# Nanobody mutants against a bacterial DUF2132 domain-containing protein

Target, a DUF2132 domain-containing protein from bacteria: MSYEVNYENNPLHGLGLKDLLVEIVDHYGFEILHAYLNINSFKTNPSIESSVKFLKKKEWAREKVEAFYLYEFKNLPRASDVQFGLAPRDRLIPEGELPGKPTELSLKDADRLREKRAQRTAKHHGRYSD

Starting nanobody, numbered sequentially along the chain: QVQLVESGGGLVQAGGSLRLSCAASGSTSRLIVTGWYRQAPGKQRDFLAVILFGGKARYADSVKGRFTISRDNAKNTAYLQMNSLKVEDTAVYYCAALDASNLDTDYWGQGTQVTVSS

A model of the two together, with the target as the first chain:
């Protein structure tokens, strides 16, 4: 028996970075995206064009946004341990897994996550204030 | 269905090299992703490297430049070449893989011990 690997089930396949950003910015806005992702280009004078430029240069930020697209915006199942080592665009989505509704996010939810991270940082490091 | 067997572990002096192998067997095993991991006693399992069927590889920052993952598709085998070994590399090393027939399940080997002495 053979099983064909279908990379086209990954919604990032064939999706340019600009179109990706338009989708999530239209849904959440830059303020919520920055609060959740903590990406500087979403904070200071944000625009689609400036964010595309930043994400093309910063692989860590691009992959953070791409993972957000898969798991929060498209609500797909989390990657397995083996797949987690891959870049988000290289991950394989089983044929039966279809995108769901975007995760509902609010600034209140983002603030709770930031507060939890700040409490953990202060508890473990003390001298790092961010 | 798929069985993974690691080999090539052992005792080596710091600064030395080892090459680990991960051989796959089973009914139909087309390993589309293979990875290497390690676990020291009392610690969480650490990601080291991963390679796609087509040869594209990624590495954890901690081993980049010292370790090289590769694969031989004809033998259905993946390798981890480990150079400039340090005492801190002492751990049980595991391979894991994703087979084309079942994207929902990671297959894991039993592990091979690597011990680096000073």
């Amino acid at each position: 028996m053979s099983y064909e690997v279908n990379y086209e089930n990954n919604p990032l396949h064939g999706l340019g970075l600009k179109d990706l950003l338009v989708e999530i910015v239209d849904h959440y806005g830059f303020e919520i995206l920055h609060a959740y992702l903590n990406i500087n280009s979403f904070k200071t004078n944000p625009s689609i064009e400036s964010s595309v430029k930043f994400l093309k240069k910063k692989e860590w930020a691009r992959e953070k946004v791409e993972a957000f697209y898969l798991y929060e915006f498209k609500n797909l199942p989390r990657a397995s341990d083996v797949q987690f080592g891959l870049a988000p665009r290289d991950r394989l989505i089983p044929e039966g897994e279809l995108p769901g509704k975007p995760t509902e996010l609010s600034l209140k939810d983002a603030d709770r996550l930031r507060e939890k991270r700040a409490q953990r940082t202060a508890k473990h490091h003390g001298r790092y204030s961010d | 269905q798929v069985q993974l067997v690691e080999s090539g572990g052992g005792l080596v002096q710091a600064g030395g090299s080892l090459r680990l192998s991960c051989a796959a067997s089973g009914s139909t095993s087309r390993l589309i992703v293979t990875g290497w991991y390690r676990q020291a006693p009392g610690k969480q399992r650490d990601f080291l490297a991963v390679i796609l069927f087509g040869g594209k590889a990624r590495y954890a920052d901690s081993v980049k430049g010292r370790f090289t993952i590769s694969r031989d598709n004809a033998k259905n085998t993946a390798y981890l070449q480990m150079n400039s070994l340090k005492v801190e590399d002492t751990a049980v090393y595991y391979c894991a893989a994703l087979d084309a027939s079942n994207l929902d399940t990671d297959y894991w080997g039993q592990g091979t011990q690597v011990t680096v002495s000073s």

All structures and binding outcomes here are computed predictions, untested by experiment.

## CDR1 and CDR3

The first mutant changes the binder's leucine 103 to methionine. Leu103, in CDR3, rests against target Leu92 and Pro94. The mutant is predicted to keep the affinity of the starting design, which is retained. Met103 loses Pro94 but still meets Leu92, so a flexible nonpolar chain appears to be an adequate substitute.

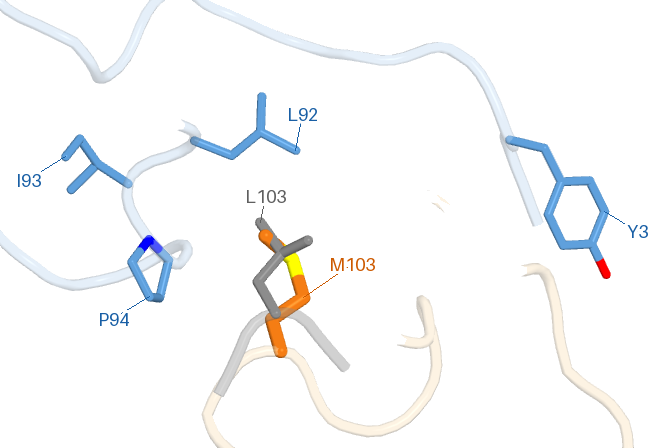
Leucine 103 to methionine near target Leu92 and Pro94, with the old side chain gray, the new one orange and target residues blue. In every panel, a dashed line is a polar contact in that particular model; the discussion ignores those that don't recur across predictions.

The next mutant changes threonine 28 to isoleucine, at a CDR1 position with no lasting target contact. Applied to the starting design, the change is binding-neutral in the model and is not adopted. Ile28 also stays clear of the target, which probably explains the indifference.

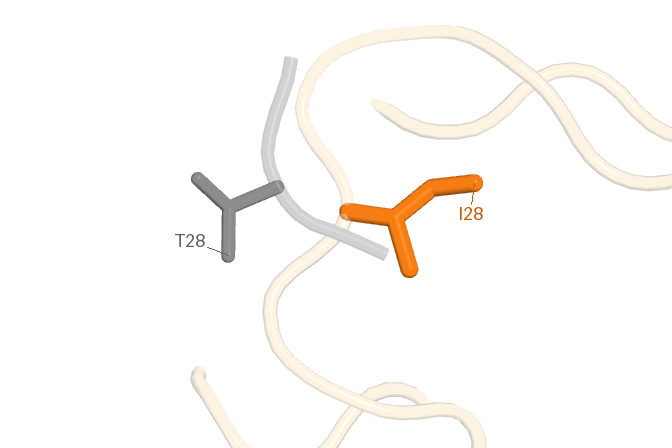
Threonine 28 to isoleucine, with the old binder overlaid on the new pose and no target residue near enough to show.

Isoleucine 32 to valine is paired with leucine 98 to threonine. Ile32 in CDR1 contacts target Val5 and Leu92, and Leu98 in CDR3 contacts target Gln83. The pair produces tighter predicted binding, and both changes are carried forward. Val32 keeps only Leu92, and Thr98 just grazes target Ser80, Val82 and Gln83. Meanwhile, Gln83 gains packing from binder Val33 and a hydrogen bond from the backbone of binder Leu103. The smaller side chains may let the loops settle closer, though their separate effects are unknown.

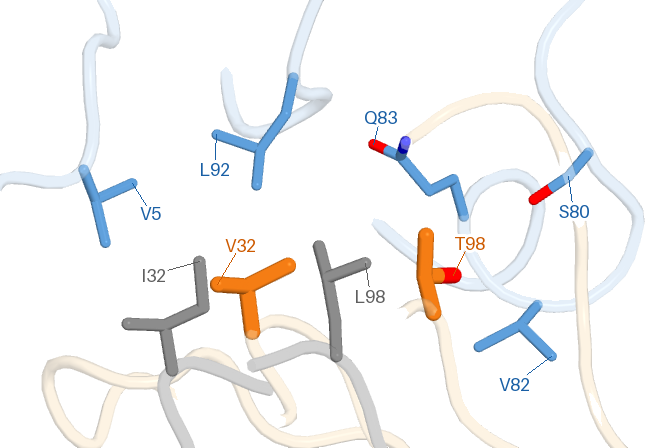
Isoleucine 32 to valine and leucine 98 to threonine, with target Val5, Ser80, Val82, Gln83 and Leu92.

## CDR2 and the neighboring loops

Valine 32 to proline is combined with arginine 58 to tyrosine. Val32 contacts target Leu92. Arg58, in CDR2, forms a salt bridge with target Glu63, hydrogen-bonds to the backbone of Gly85 and Leu86, and lies against Leu86 and Ala87. The resulting affinity is predicted to be severely compromised, and the mutant is discarded. No reliable pose emerges. Tyrosine cannot supply the salt bridge and proline may distort CDR1, so either could be responsible.

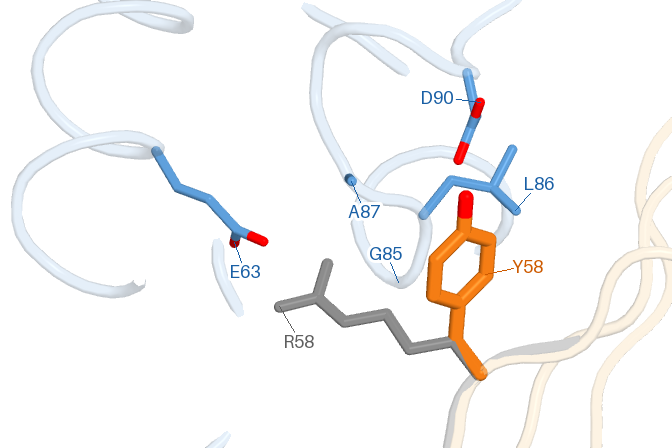
Arginine 58 to tyrosine, overlaid on the earlier design's pose, near target Glu63, Gly85, Leu86 and Ala87.

One mutant brings together leucine 52 to isoleucine, phenylalanine 53 to tryptophan and leucine 103 to methionine. In CDR2, Leu52 contacts target Leu86 and Asp90, and Phe53 contacts target Val5; Leu103 has its backbone bond to Gln83 and packs against Leu92 and Pro94. After these changes, the binder is expected to hold the target more loosely than the best design so far, and none is kept. Trp53 and Met103 preserve their contacts, but Ile52 loses Asp90, and binder Arg58 loses its bond to target Gly85. Since Met103 was tolerated earlier, a poorer fit of CDR2 is the likelier cause.

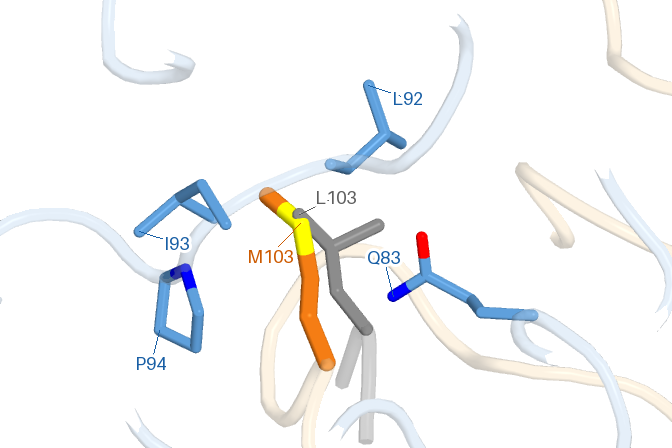
Leucine 103 to methionine beside target Gln83, Leu92, Ile93 and Pro94.

Valine 50 to methionine comes with aspartate 106 to glutamine. Val50 in CDR2 sits against target Gly85 and Leu86. Asp106 in CDR3 hydrogen-bonds to target Ser80 and the backbone of Asp81 and Val82, and packs against Val82, despite the nearby negative charge of Asp81. This mutant is predicted to lose much of its affinity and is dropped. The model cannot place it with confidence. Methionine may crowd a snug site, or glutamine may fit the hydrogen bonds poorly.

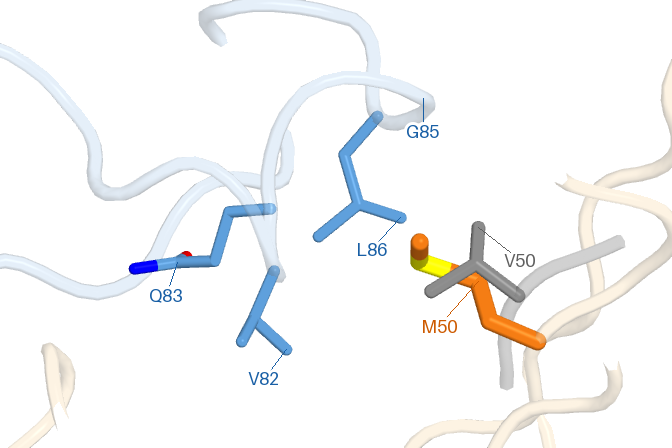
Valine 50 to methionine near target Val82, Gln83, Gly85 and Leu86.

Phenylalanine 53 to tyrosine alters the ring that contacts target Val5. Applied to the best design so far, it is predicted to be binding-neutral and is not kept. Tyr53 only brushes Val5, and binder Ala100 loses its contact with target Tyr3. The added hydroxyl finds no partner, and the lost packing seems to matter little.

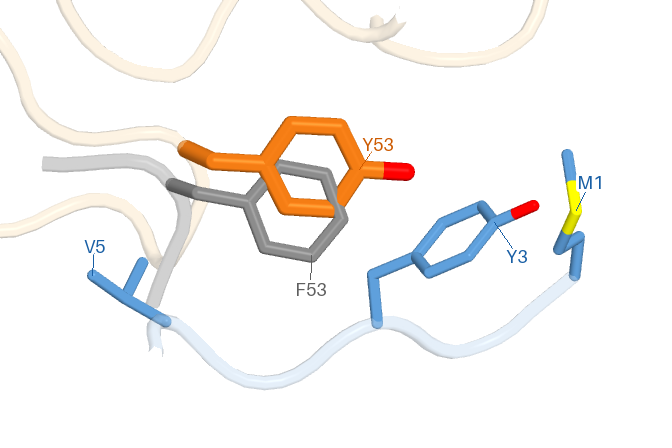
Phenylalanine 53 to tyrosine near target Met1, Tyr3 and Val5.

## Around target Tyr3

Another mutant changes arginine 30 to isoleucine, serine 101 to arginine and aspartate 104 to serine. Arg30 in CDR1 lies against target Tyr3 and hydrogen-bonds to its backbone. In CDR3, Ser101 has no stable contact and Asp104 grazes target Ser80. Together the changes produce tighter computed binding, and all are carried forward. Ile30 gives up the hydrogen bond but packs against target Met1 and Tyr3. Arg101 makes no steady contact, and Ser104 lightly touches target Ser80 and Pro94. Nonpolar packing at the target's N-terminus may help, as may removing an acid from CDR3, but no change is tested alone.

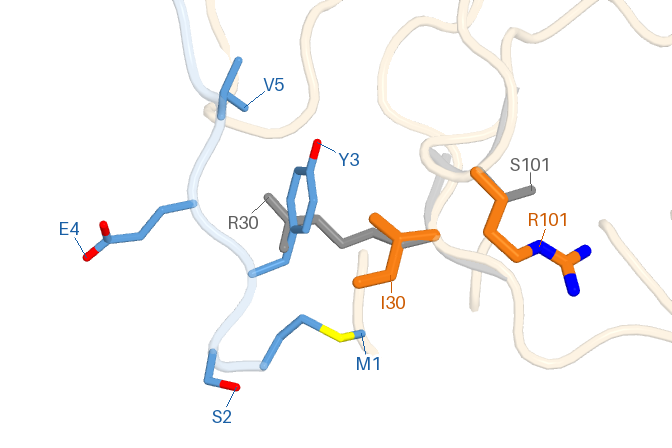
Arginine 30 to isoleucine and serine 101 to arginine, with target residues Met1 through Val5.

Phenylalanine 53 to tyrosine is tried again, now that Phe53 rests on target Tyr3. In this background it gives a predicted affinity that is conserved, and phenylalanine stays. Tyr53 makes the same contact, suggesting that the ring matters more than the hydroxyl.

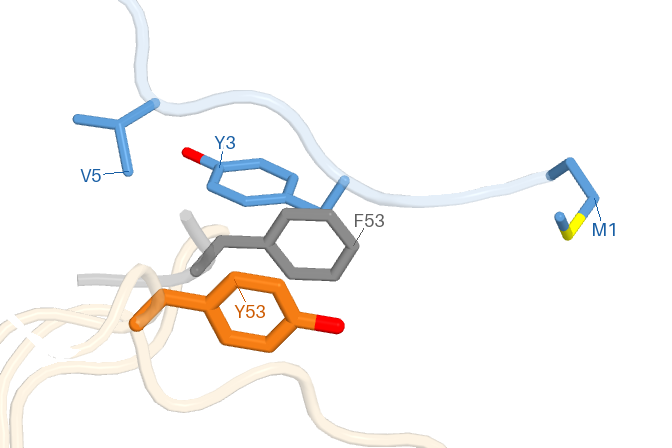
Phenylalanine 53 to tyrosine beside target Tyr3, with Met1 and Val5 also drawn.

Phenylalanine 53 to histidine is paired with alanine 96 to proline. Phe53 contacts target Tyr3, while Ala96, at the base of CDR3, barely reaches target Val82. The modelled binder then holds the target more loosely than the best design so far, and both changes are rejected. His53 still meets Tyr3, and Pro96 packs against Val82, so the contacts do not explain the loss. A more polar ring or a strained backbone could contribute.

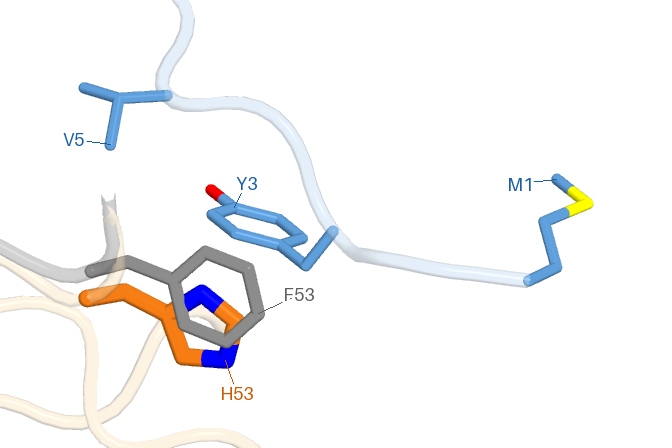
Phenylalanine 53 to histidine near target Met1, Tyr3 and Val5.

## Along the target from Ser80 to Glu97

Threonine 98 to tyrosine accompanies aspartate 106 to valine. Thr98 lightly touches target Ser80, Val82 and Gln83, and Asp106 hydrogen-bonds to Ser80 and the backbone of Asp81 and Val82. The mutant is predicted to lose affinity sharply and is set aside. Tyr98 bonds to Ser80 and packs against Val82 and Gln83, while binder Tyr37 gains bonds to the backbone of Asp81 and Val82, and binder Val33 reaches target Leu92. However, Val106 offers only packing, binder Leu103 loses its bond to Gln83, and binder Arg58 leaves target Ala87. The new contacts apparently cannot replace the original arrangement.

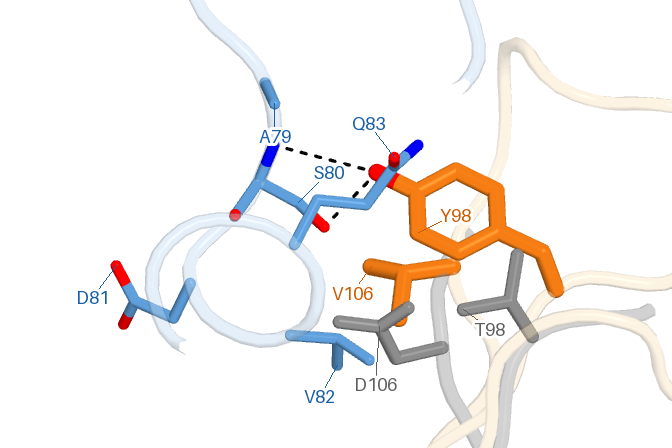
Aspartate 106 to valine and threonine 98 to tyrosine, with target Ala79 through Gln83.

Serine 104 to lysine lengthens a side chain that only skims target Ser80 and Pro94. The change is computed to be binding-neutral and is not adopted. Lys104 packs against target Pro94 and Glu97 and forms a salt bridge with Glu97. Such a pair at the rim may barely repay the cost of shedding water and immobilizing the lysine.

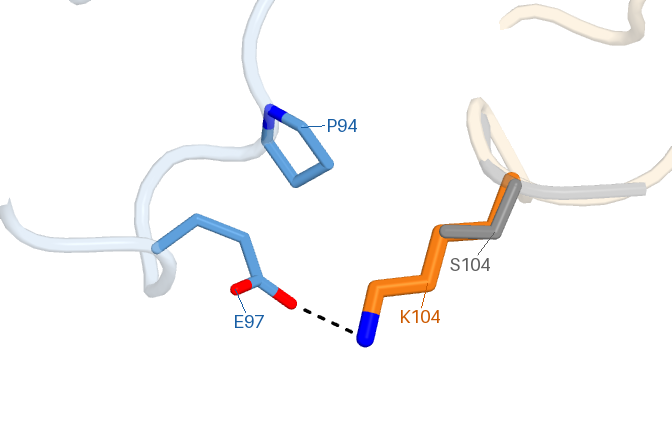
Serine 104 to lysine near target Pro94 and Glu97.

Arginine 58 to serine is combined with alanine 100 to valine. Arg58 engages target Glu63 and the Gly85 to Ala87 stretch, although it lies near the like-charged target Arg91. Ala100 in CDR3 contacts target Tyr3. The pair produces weaker predicted binding and is not kept. Val100 retains Tyr3, whereas Ser58 trades all of the arginine's contacts for a hydrogen bond to target Arg127. That trade is the likelier cause, though it is not isolated.

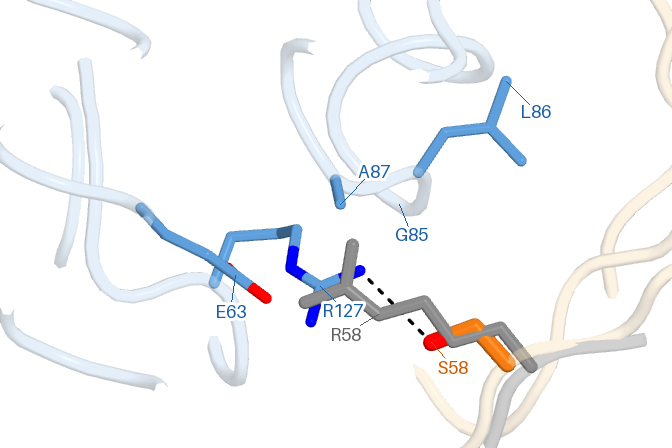
Arginine 58 to serine with target Glu63, Gly85, Leu86, Ala87 and Arg127.

Aspartate 106 to arginine reverses the charge of the residue that bonds to target Ser80, Asp81 and Val82. Introduced alone, it gives a predicted affinity that is compromised, and aspartate stays. Arg106 forms a salt bridge with Asp81 but loses the aspartate's hydrogen bonds. The bonds from binder Arg58 to target Gly85 and binder Leu103 to target Gln83 also disappear. A short carboxylate accepting backbone hydrogen bonds at the start of a helix seems more valuable here than charge pairing.

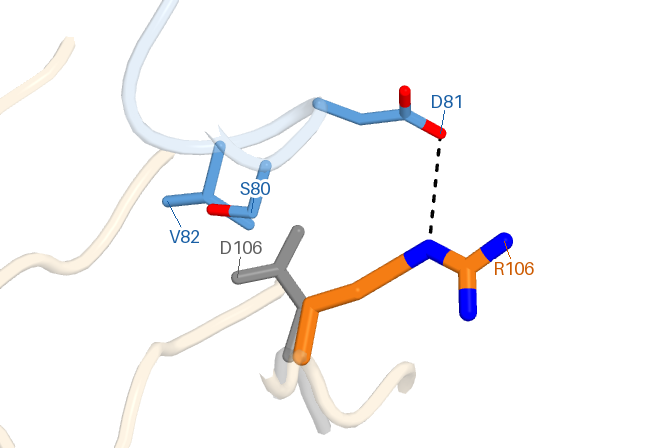
Aspartate 106 to arginine beside target Ser80, Asp81 and Val82.

## The target's N-terminal segment and Leu92 loop

Isoleucine 30 to methionine is paired with leucine 103 to isoleucine. Ile30 contacts target Met1 and Tyr3; Leu103 contacts target Leu92 and Pro94 and bonds to Gln83 through its backbone. After these changes, the binder is predicted to hold the target more loosely than the best design so far, which is retained. Met30 loses Met1, while Ile103 keeps its contacts and adds target Ile93. Reduced N-terminal packing or the different branching at 103 may be responsible.

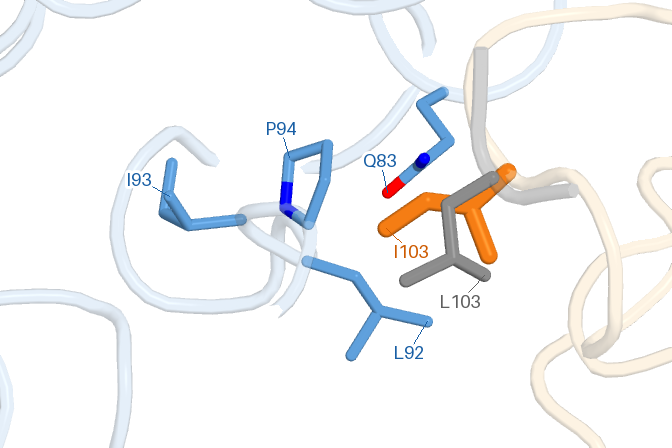
Leucine 103 to isoleucine with target Gln83, Leu92, Ile93 and Pro94.

Glycine 54 to aspartate adds a side chain at a CDR2 position with no steady target contact. The mutant is predicted to gain affinity, and the change is kept. Asp54 packs against target Val5 and hydrogen-bonds to Tyr7. Binder Leu52 gains contacts with target Tyr7 and Leu92, although binder Arg58 loses target Ala87. The carboxylate is a good partner for a tyrosine hydroxyl and probably draws this target segment against CDR2.

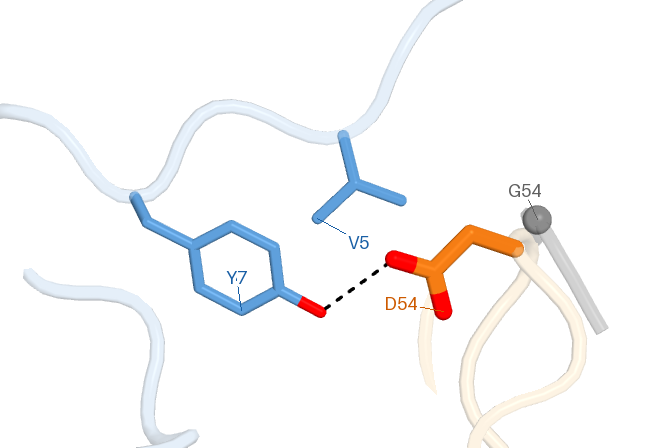
Glycine 54 to aspartate near target Val5 and Tyr7.

## What the target favors

The best design overall carries Ile30, Val32, Asp54, Thr98, Arg101 and Ser104. It has a confidently modelled interface and is predicted to bind far better than the starting nanobody.

Final sequence: QVQLVESGGGLVQAGGSLRLSCAASGSTSILVVTGWYRQAPGKQRDFLAVILFDGKARYADSVKGRFTISRDNAKNTAYLQMNSLKVEDTAVYYCAATDARNLSTDYWGQGTQVTVSS

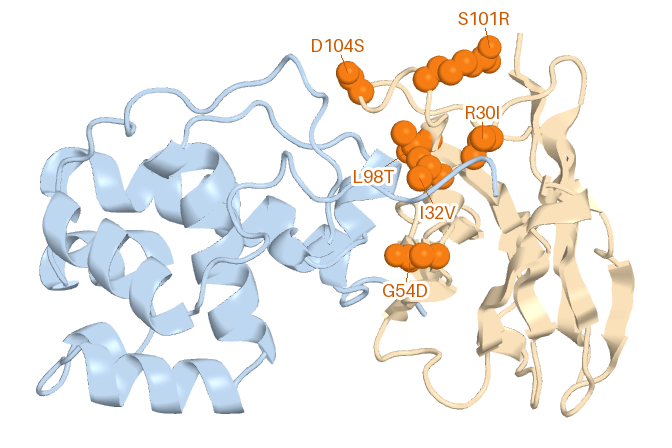
The final complex, with the target pale blue, the binder pale orange and side chains that differ from the start as orange spheres.

The predictions favor a nonpolar core with well-placed polar anchors. Binder Val33, Phe47, Val50 and Leu52 cover target Val82, Gln83, Gly85 and Leu86, while leucine at 103, or methionine in the starting design, meets target Leu92. The target's Tyr3 and Val5 suit nonpolar partners such as binder Ile30, Val32 and Ala100, with phenylalanine or tyrosine at 53. Among the polar positions, the models favor aspartate at 106 for target Ser80 to Val82, aspartate at 54 for target Tyr7, and arginine at 58 for target Glu63 and the backbone of Gly85 and Leu86. Binder Lys56, never varied, pairs with target Asp90.

The predictions disfavor replacing Asp106, even to gain a salt bridge. Mutants that replace Arg58, enlarge residue 50 or 98, or put proline at 32 or 96 also fare worse, though each carries another change. An added salt bridge to target Glu97, or a nonpolar side chain at the distant binder position 28, brings no predicted benefit.